# Antibody changes against a DUF2384 domain-containing protein

The target is a DUF2384 domain-containing protein from the Bacteroidota/Chlorobiota group: MNYASWDLSTAAAKISKGLPLRILTDIQKRLELSNTELAEAISIPVRTLARRRNEKRLSPTESERAWRIARLIDRAAEVLGGEEKARKWMKGPNYALGNVSPIEMAKTEPGTEIVEQLLGQIEHGIPV

The starting antibody Fv, numbered sequentially along each chain: VH: QVQLQQSGAELVRPGTSVKISCKASGYTFTKYFIGWVKQRPGHGLEWIGDILPGDGRINYNEKFKGKATLTADTSSSTAYMQLSSLTSEDSAVYFCATVGLALSYWGQGTTLTVSS VL: DIQMTQSSSSFSVSLGDRTTITCKASEDILILLAWFQQKPGNAPRLLISGANKLQTGVPSRFSGSGSGKDYTLSITSLQTEDVATYYCQQQLRAPGTFGGGTKLEIK

The predicted pose of the binder on its target:
Amino acid sequence: MNYASWDLSTAAAKISKGLPLRILTDIQKRLELSNTELAEAISIPVRTLARRRNEKRLSPTESERAWRIARLIDRAAEVLGGEEKARKWMKGPNYALGNVSPIEMAKTEPGTEIVEQLLGQIEHGIPV
Amino acid sequence: QVQLQQSGAELVRPGTSVKISCKASGYTFTKYFIGWVKQRPGHGLEWIGDILPGDGRINYNEKFKGKATLTADTSSSTAYMQLSSLTSEDSAVYFCATVGLALSYWGQGTTLTVSS
Amino acid sequence: DIQMTQSSSSFSVSLGDRTTITCKASEDILILLAWFQQKPGNAPRLLISGANKLQTGVPSRFSGSGSGKDYTLSITSLQTEDVATYYCQQQLRAPGTFGGGTKLEIK
């Protein structure tokens, strides 16, 4: 699934209805996360995450957080040239982020915006 | 336009301290890290550390911990680097540069000479 | 720390020639490699970021390539203003280490 390909109006509509649990499985698999790490990345308590396994959809709030991470993974894979590079980049400390990882930065919407700008700078060069 | 203006050359004695300034303009000072780089004559470039103004987040090259102290004053849009317990090994040109823009804007450099 | 090696410290080239400068990282740096140009008495100038992204205002005779651990800066049709020292820097994680530099001179 390519979450970065959704236009904003489509993403907003899908998030408002709640995304299917597959997005969590996708994130966890692509980044090779434990259940605890997944819970931290999307800011959901571990026990809540376990309960979601018996449900069909995430809440709208959880869906927004999950979509932010999933979209960044897609963009990183495109910009860096592969899934393994995206995983290493998303999880590792980053020079341009003051040795904070992109996944840690992306816990907030402003932090996600910073990571998106960094990927744009890597892809297109730095504007003058 | 982005500009980083550094303080002037310094001639100091061993064992003293010096504080080099880097005044930023043309962008939001708190948005990007300011990095510091050392260049000795005949040597390459050596990263010292960086600071995110406002936030106060600082990264040091382990080699420079205890030697360099980075600070920033958001009200004046100025970053500072203090070098302590100076020796002749600290004689170099020091640059500040924006980080997070791939070090695309650099100050003009500050020459430090430590002489007995 | 990630070590950056530029195998040539200097060499002379003729005007109009093509030349290449290499940079090797001690580990995969995920294309997060910058090239800088420095002329005597000046601060370094960013030429290329992300291994191959030419910065605005840099002449198109400069290009970058590479991935993993191995990276190359190419200059086609060398001009007199290209006489400088060239540094690579890895930008994957702190400390953002530089290569030792490669000085280009005109024959």

All structures and shifts in binding here are computed predictions, unconfirmed by measurement.

## The light-chain loops and their heavy-chain neighbors

Is predicted binding preserved, improved or reduced by light D to Y at position 28 with light G to M at position 96? Greatly reduced, so the starting design remains the template, the best so far. D28 forms a salt bridge with target K85, which tyrosine cannot, and methionine may crowd target Y95, which G96 only grazes. The new pose is too uncertain to test either idea.

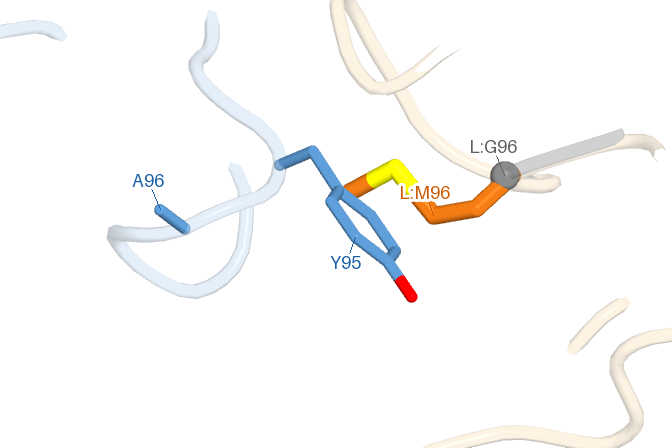
Light G to M at position 96, overlaid on the template's pose near target Y95 and A96, with old side chain gray, new orange and target blue. These views use one predicted model apiece and draw its polar contacts as dashes; the text follows the consensus of the predictions, so the two can differ.

I need predicted binding at least as good as the template's. Does heavy G to Y at position 100 with light K to R at position 53 clear that bar? No, it falls far short, without a reliable pose. G100 brushes target A96 and Q121, where a ring may not fit. K53 hydrogen-bonds to the target's E123 backbone, and arginine keeps the charge but changes the shape.

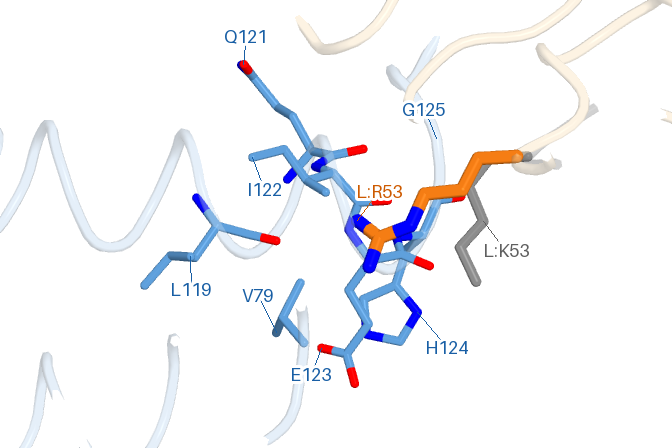
Light K to R at position 53, overlaid on the template's pose near target E123 and G125.

Which way does predicted affinity move with heavy F to L at position 33 and light L to R at position 30? Sharply downward, and the pose becomes uncertain. F33 lies against target L97 and G98, and leucine offers less surface. L30 rests on target K85, K88 and W89, where the lysines might repel arginine.

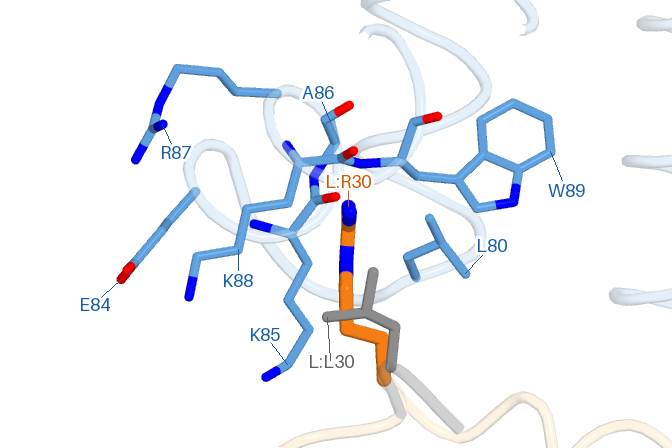
Light L to R at position 30, overlaid on the template's pose near target K85, K88 and W89.

Does light D to Y at position 28 with light Q to M at position 55 preserve, improve or reduce modelled binding? It greatly reduces it, leaving no dependable pose. Q55 only skims target G125 and I126. Both designs with Y28 fare badly, suggesting that the acid facing target K85 matters, though neither isolates it.

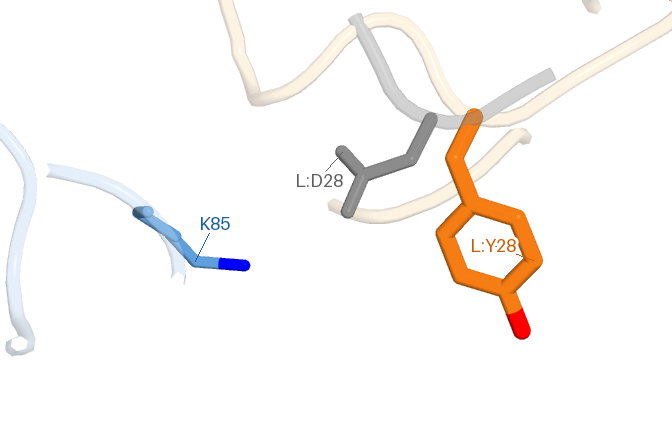
Light D to Y at position 28, overlaid on the template's pose near target K85.

Is light L to I at position 32 with light L to M at position 92 predicted to at least match the template? No, it falls far below. L32 packs against target I122, and isoleucine's earlier branch may spoil that fit. L92 bonds to target Y95 through its backbone, as methionine also could. With no trustworthy pose, the cause stays open.

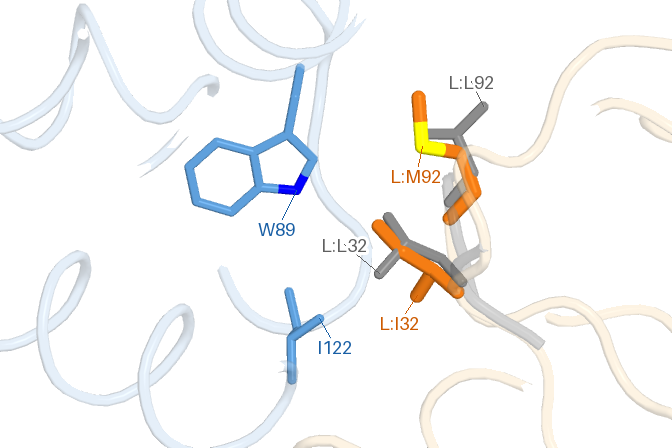
Light L to I at position 32 and L to M at position 92, near target W89 and I122.

Where does computed affinity go with heavy L to M at position 101 and light K to S at position 53? Far downward, again without a settled pose. L101 grazes target Q121 and I126, while serine is probably too short to replace K53 against target E123 and G125.

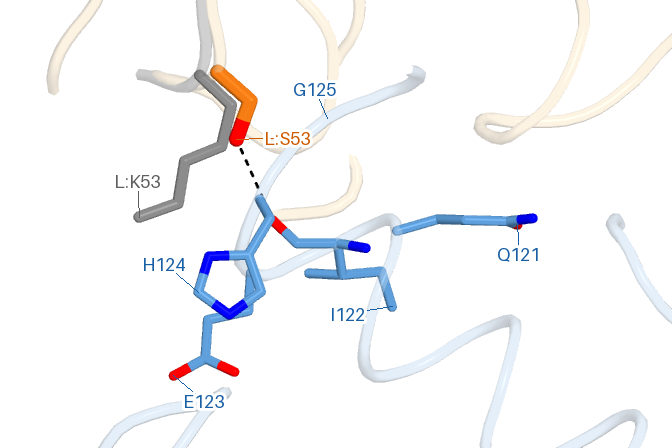
Light K to S at position 53, near target E123 and G125.

## Around target Y95

Is predicted binding preserved, improved or reduced by light L to I at position 30 with light G to A at position 96? Improved, and this becomes the template. I30 keeps leucine's contacts and adds target L80. A96 packs on target Y95, perhaps filling a space too small for methionine. Light D28 switches its salt bridge from target K85 to K88, while light Q89 loses its hydrogen bond to target Y95. Either change could supply the gain.

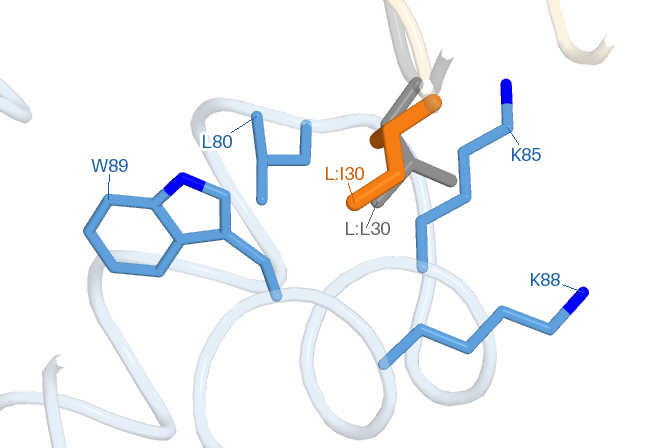
Light L to I at position 30, near target L80, K85, K88 and W89.

Does heavy T to A at position 28 with light Q to M at position 91 meet the template's predicted standard? Yes, it roughly matches it, and the template stays. Heavy position 28 makes no lasting target contact either way. M91 leans on target Y95 as glutamine does, suggesting that the amide is dispensable.

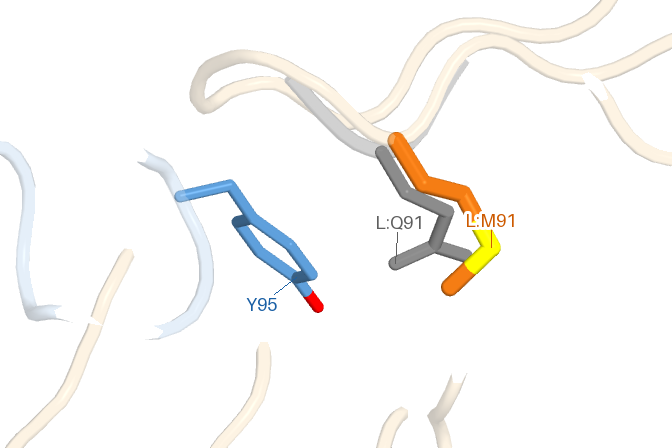
Light Q to M at position 91, beside target Y95.

Which way does expected affinity move with heavy L to Y at position 101 and light L to I at position 92? Hardly anywhere, so neither change is kept. Y101 settles against target Q121 and I122, where leucine makes little contact, and I92 retains the backbone bond to target Y95. The extra packing brings no evident net benefit.

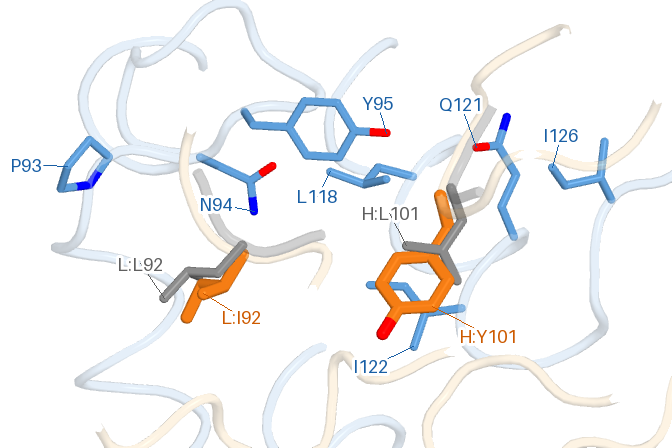
Heavy L to Y at position 101 and light L to I at position 92, near target Y95, Q121 and I122.

## The heavy chain's third loop

Do heavy V to R at position 99 and heavy L to H at position 101 preserve, improve or reduce predicted binding? They improve it, and both enter the template. R99 packs on target Y95 as valine does, but also hydrogen-bonds to its backbone. H101 rests on target Q121, I122 and I126 and bonds to the I126 backbone. Pairing exposed backbone, which valine and leucine side chains cannot do, plausibly explains their joint gain.

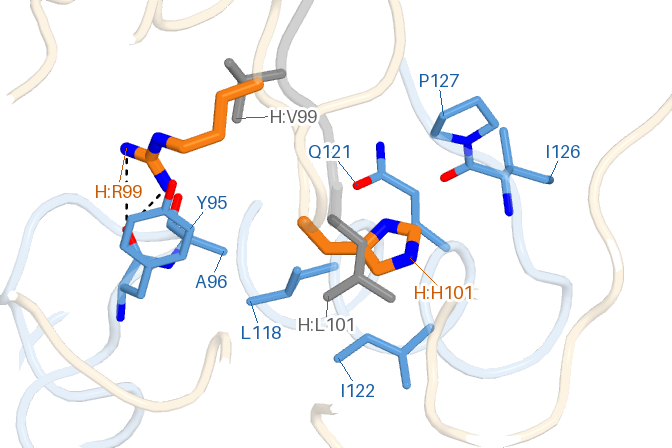
Heavy V to R at position 99 and L to H at position 101, near target Y95, Q121, I122 and I126.

Is heavy R to T at position 99 with heavy L to K at position 103 expected to clear the template's bar? No, it falls short. T99 trades target Y95 for packing and a backbone bond at target V128. Position 103 shifts from grazing target Y95 to grazing P127. Heavy R57 also loses its bond to the target's L97 backbone, so the new contacts apparently fail to compensate.

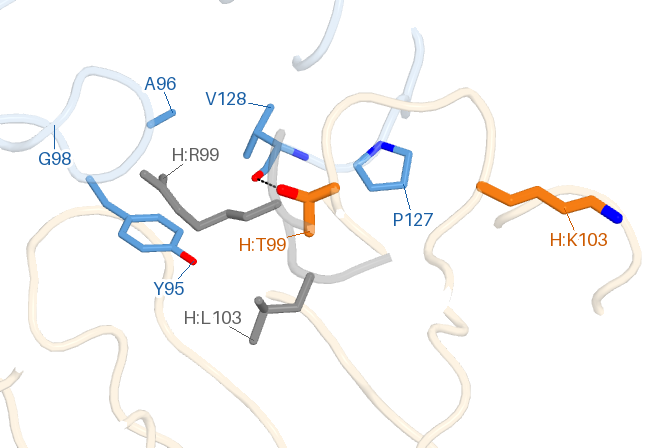
Heavy R to T at position 99 and L to K at position 103, near target Y95, P127 and V128.

Where does modelled affinity head with heavy R to Y at position 99 and light S to R at position 49? Downward, and the template stands. S49 only brushes target G125, whereas R49 bonds to the target's E123 and H124 backbone. But Y99 scarcely reaches target Y95, and heavy W47 loses it too, which may outweigh those bonds.

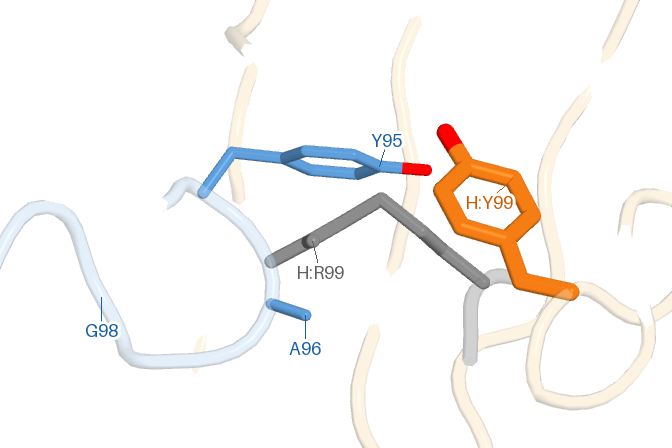
Heavy R to Y at position 99, near target Y95, A96 and G98.

Is computed binding preserved, improved or reduced by heavy T to A at position 98 with heavy R to L at position 99? Reduced, so both are dropped. A98 loses threonine's faint contact with target V128. L99 lies against target P127 instead of Y95, and heavy H101 loses its bond to target I126. Arginine's reach and hydrogen bonding may help position the loop.

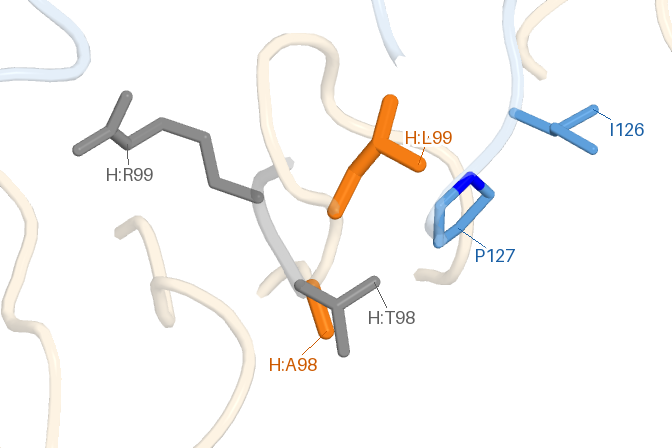
Heavy T to A at position 98 and R to L at position 99, with the template overlaid on the new pose near target I126 and P127.

## The heavy chain's second loop

Does heavy L to N at position 52 with light A to S at position 94 at least equal the template's predicted binding? Yes, it surpasses it and becomes the template. Position 52 has no steady target contact before or after, and S94, like alanine, just skims target Y95 and N99. These contacts do not explain the gain. It may be indirect, since heavy N59 and R99 gain bonds to the target backbone at G98 and A96 respectively.

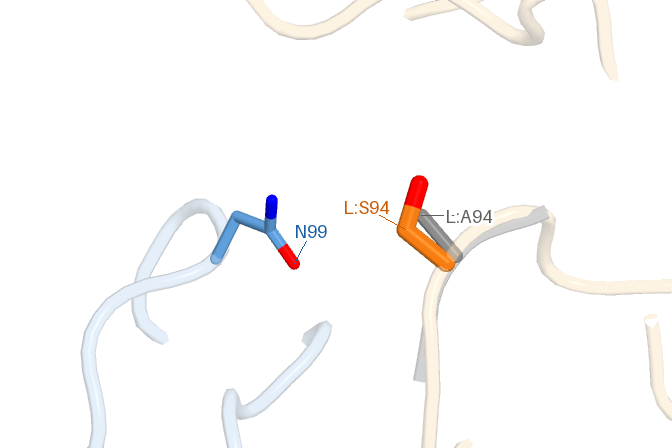
Light A to S at position 94, beside target N99.

Which way does predicted affinity move with heavy R to N at position 57 and heavy R to L at position 99? Steeply downward, so the template stays. N57 gives up the bond to the target's L97 backbone and merely grazes G98. L99 packs on target Y95 but cannot make arginine's bonds to Y95 and A96. Heavy N59 also releases target G98, suggesting that these backbone bonds support one another.

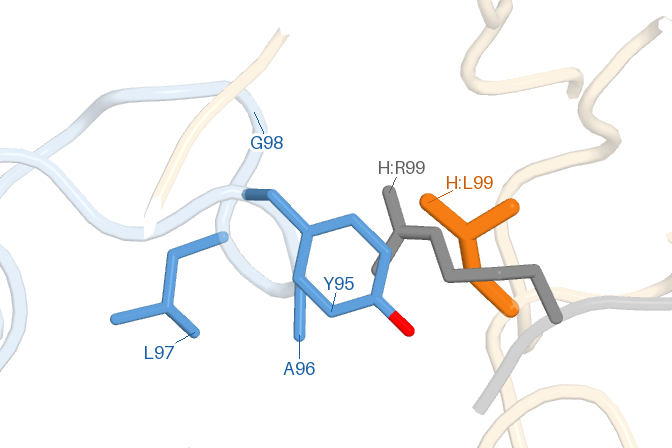
Heavy R to L at position 99, near target Y95, A96, L97 and G98.

## The whole interface

The best design carries heavy N52, R99 and H101 and light I30, S94 and A96. It has a confidently modelled interface and is predicted to bind far better than the start: VH: QVQLQQSGAELVRPGTSVKISCKASGYTFTKYFIGWVKQRPGHGLEWIGDINPGDGRINYNEKFKGKATLTADTSSSTAYMQLSSLTSEDSAVYFCATRGHALSYWGQGTTLTVSS VL: DIQMTQSSSSFSVSLGDRTTITCKASEDIIILLAWFQQKPGNAPRLLISGANKLQTGVPSRFSGSGSGKDYTLSITSLQTEDVATYYCQQQLRSPATFGGGTKLEIK

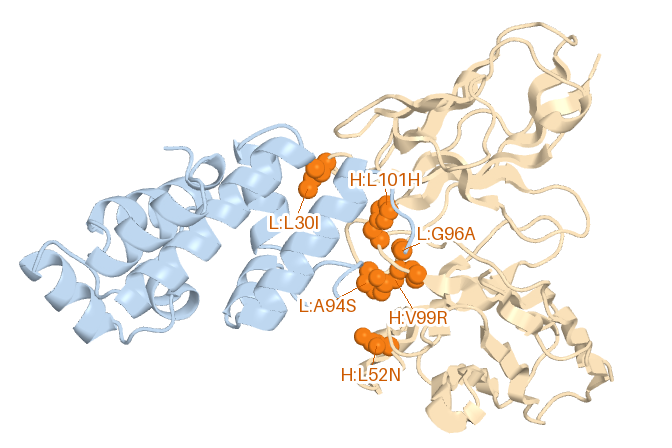
The final complex, target pale blue and binder pale orange, with changed side chains as orange spheres.

The predictions favor surrounding target Y95 with heavy W47, light position 91 and a small light A96, while light position 92 pairs with its backbone. Along the target's Y95 to G98 loop, they favor hydrogen-bond donors: heavy R57, N59 and especially R99, as every design replacing that arginine fares worse. Heavy H101 offers both packing and hydrogen bonding around target Q121, I122 and I126.

On the target's helices, they favor branched hydrophobic residues, with light I30 and I31 at L80, I30 also at W89, and L32 at I122, plus acidic light D28 near K85 and K88.

They argue against bulk at light 96 or heavy 100, positive charge at light 30, and replacing light D28 or K53, although each warning rests on paired changes.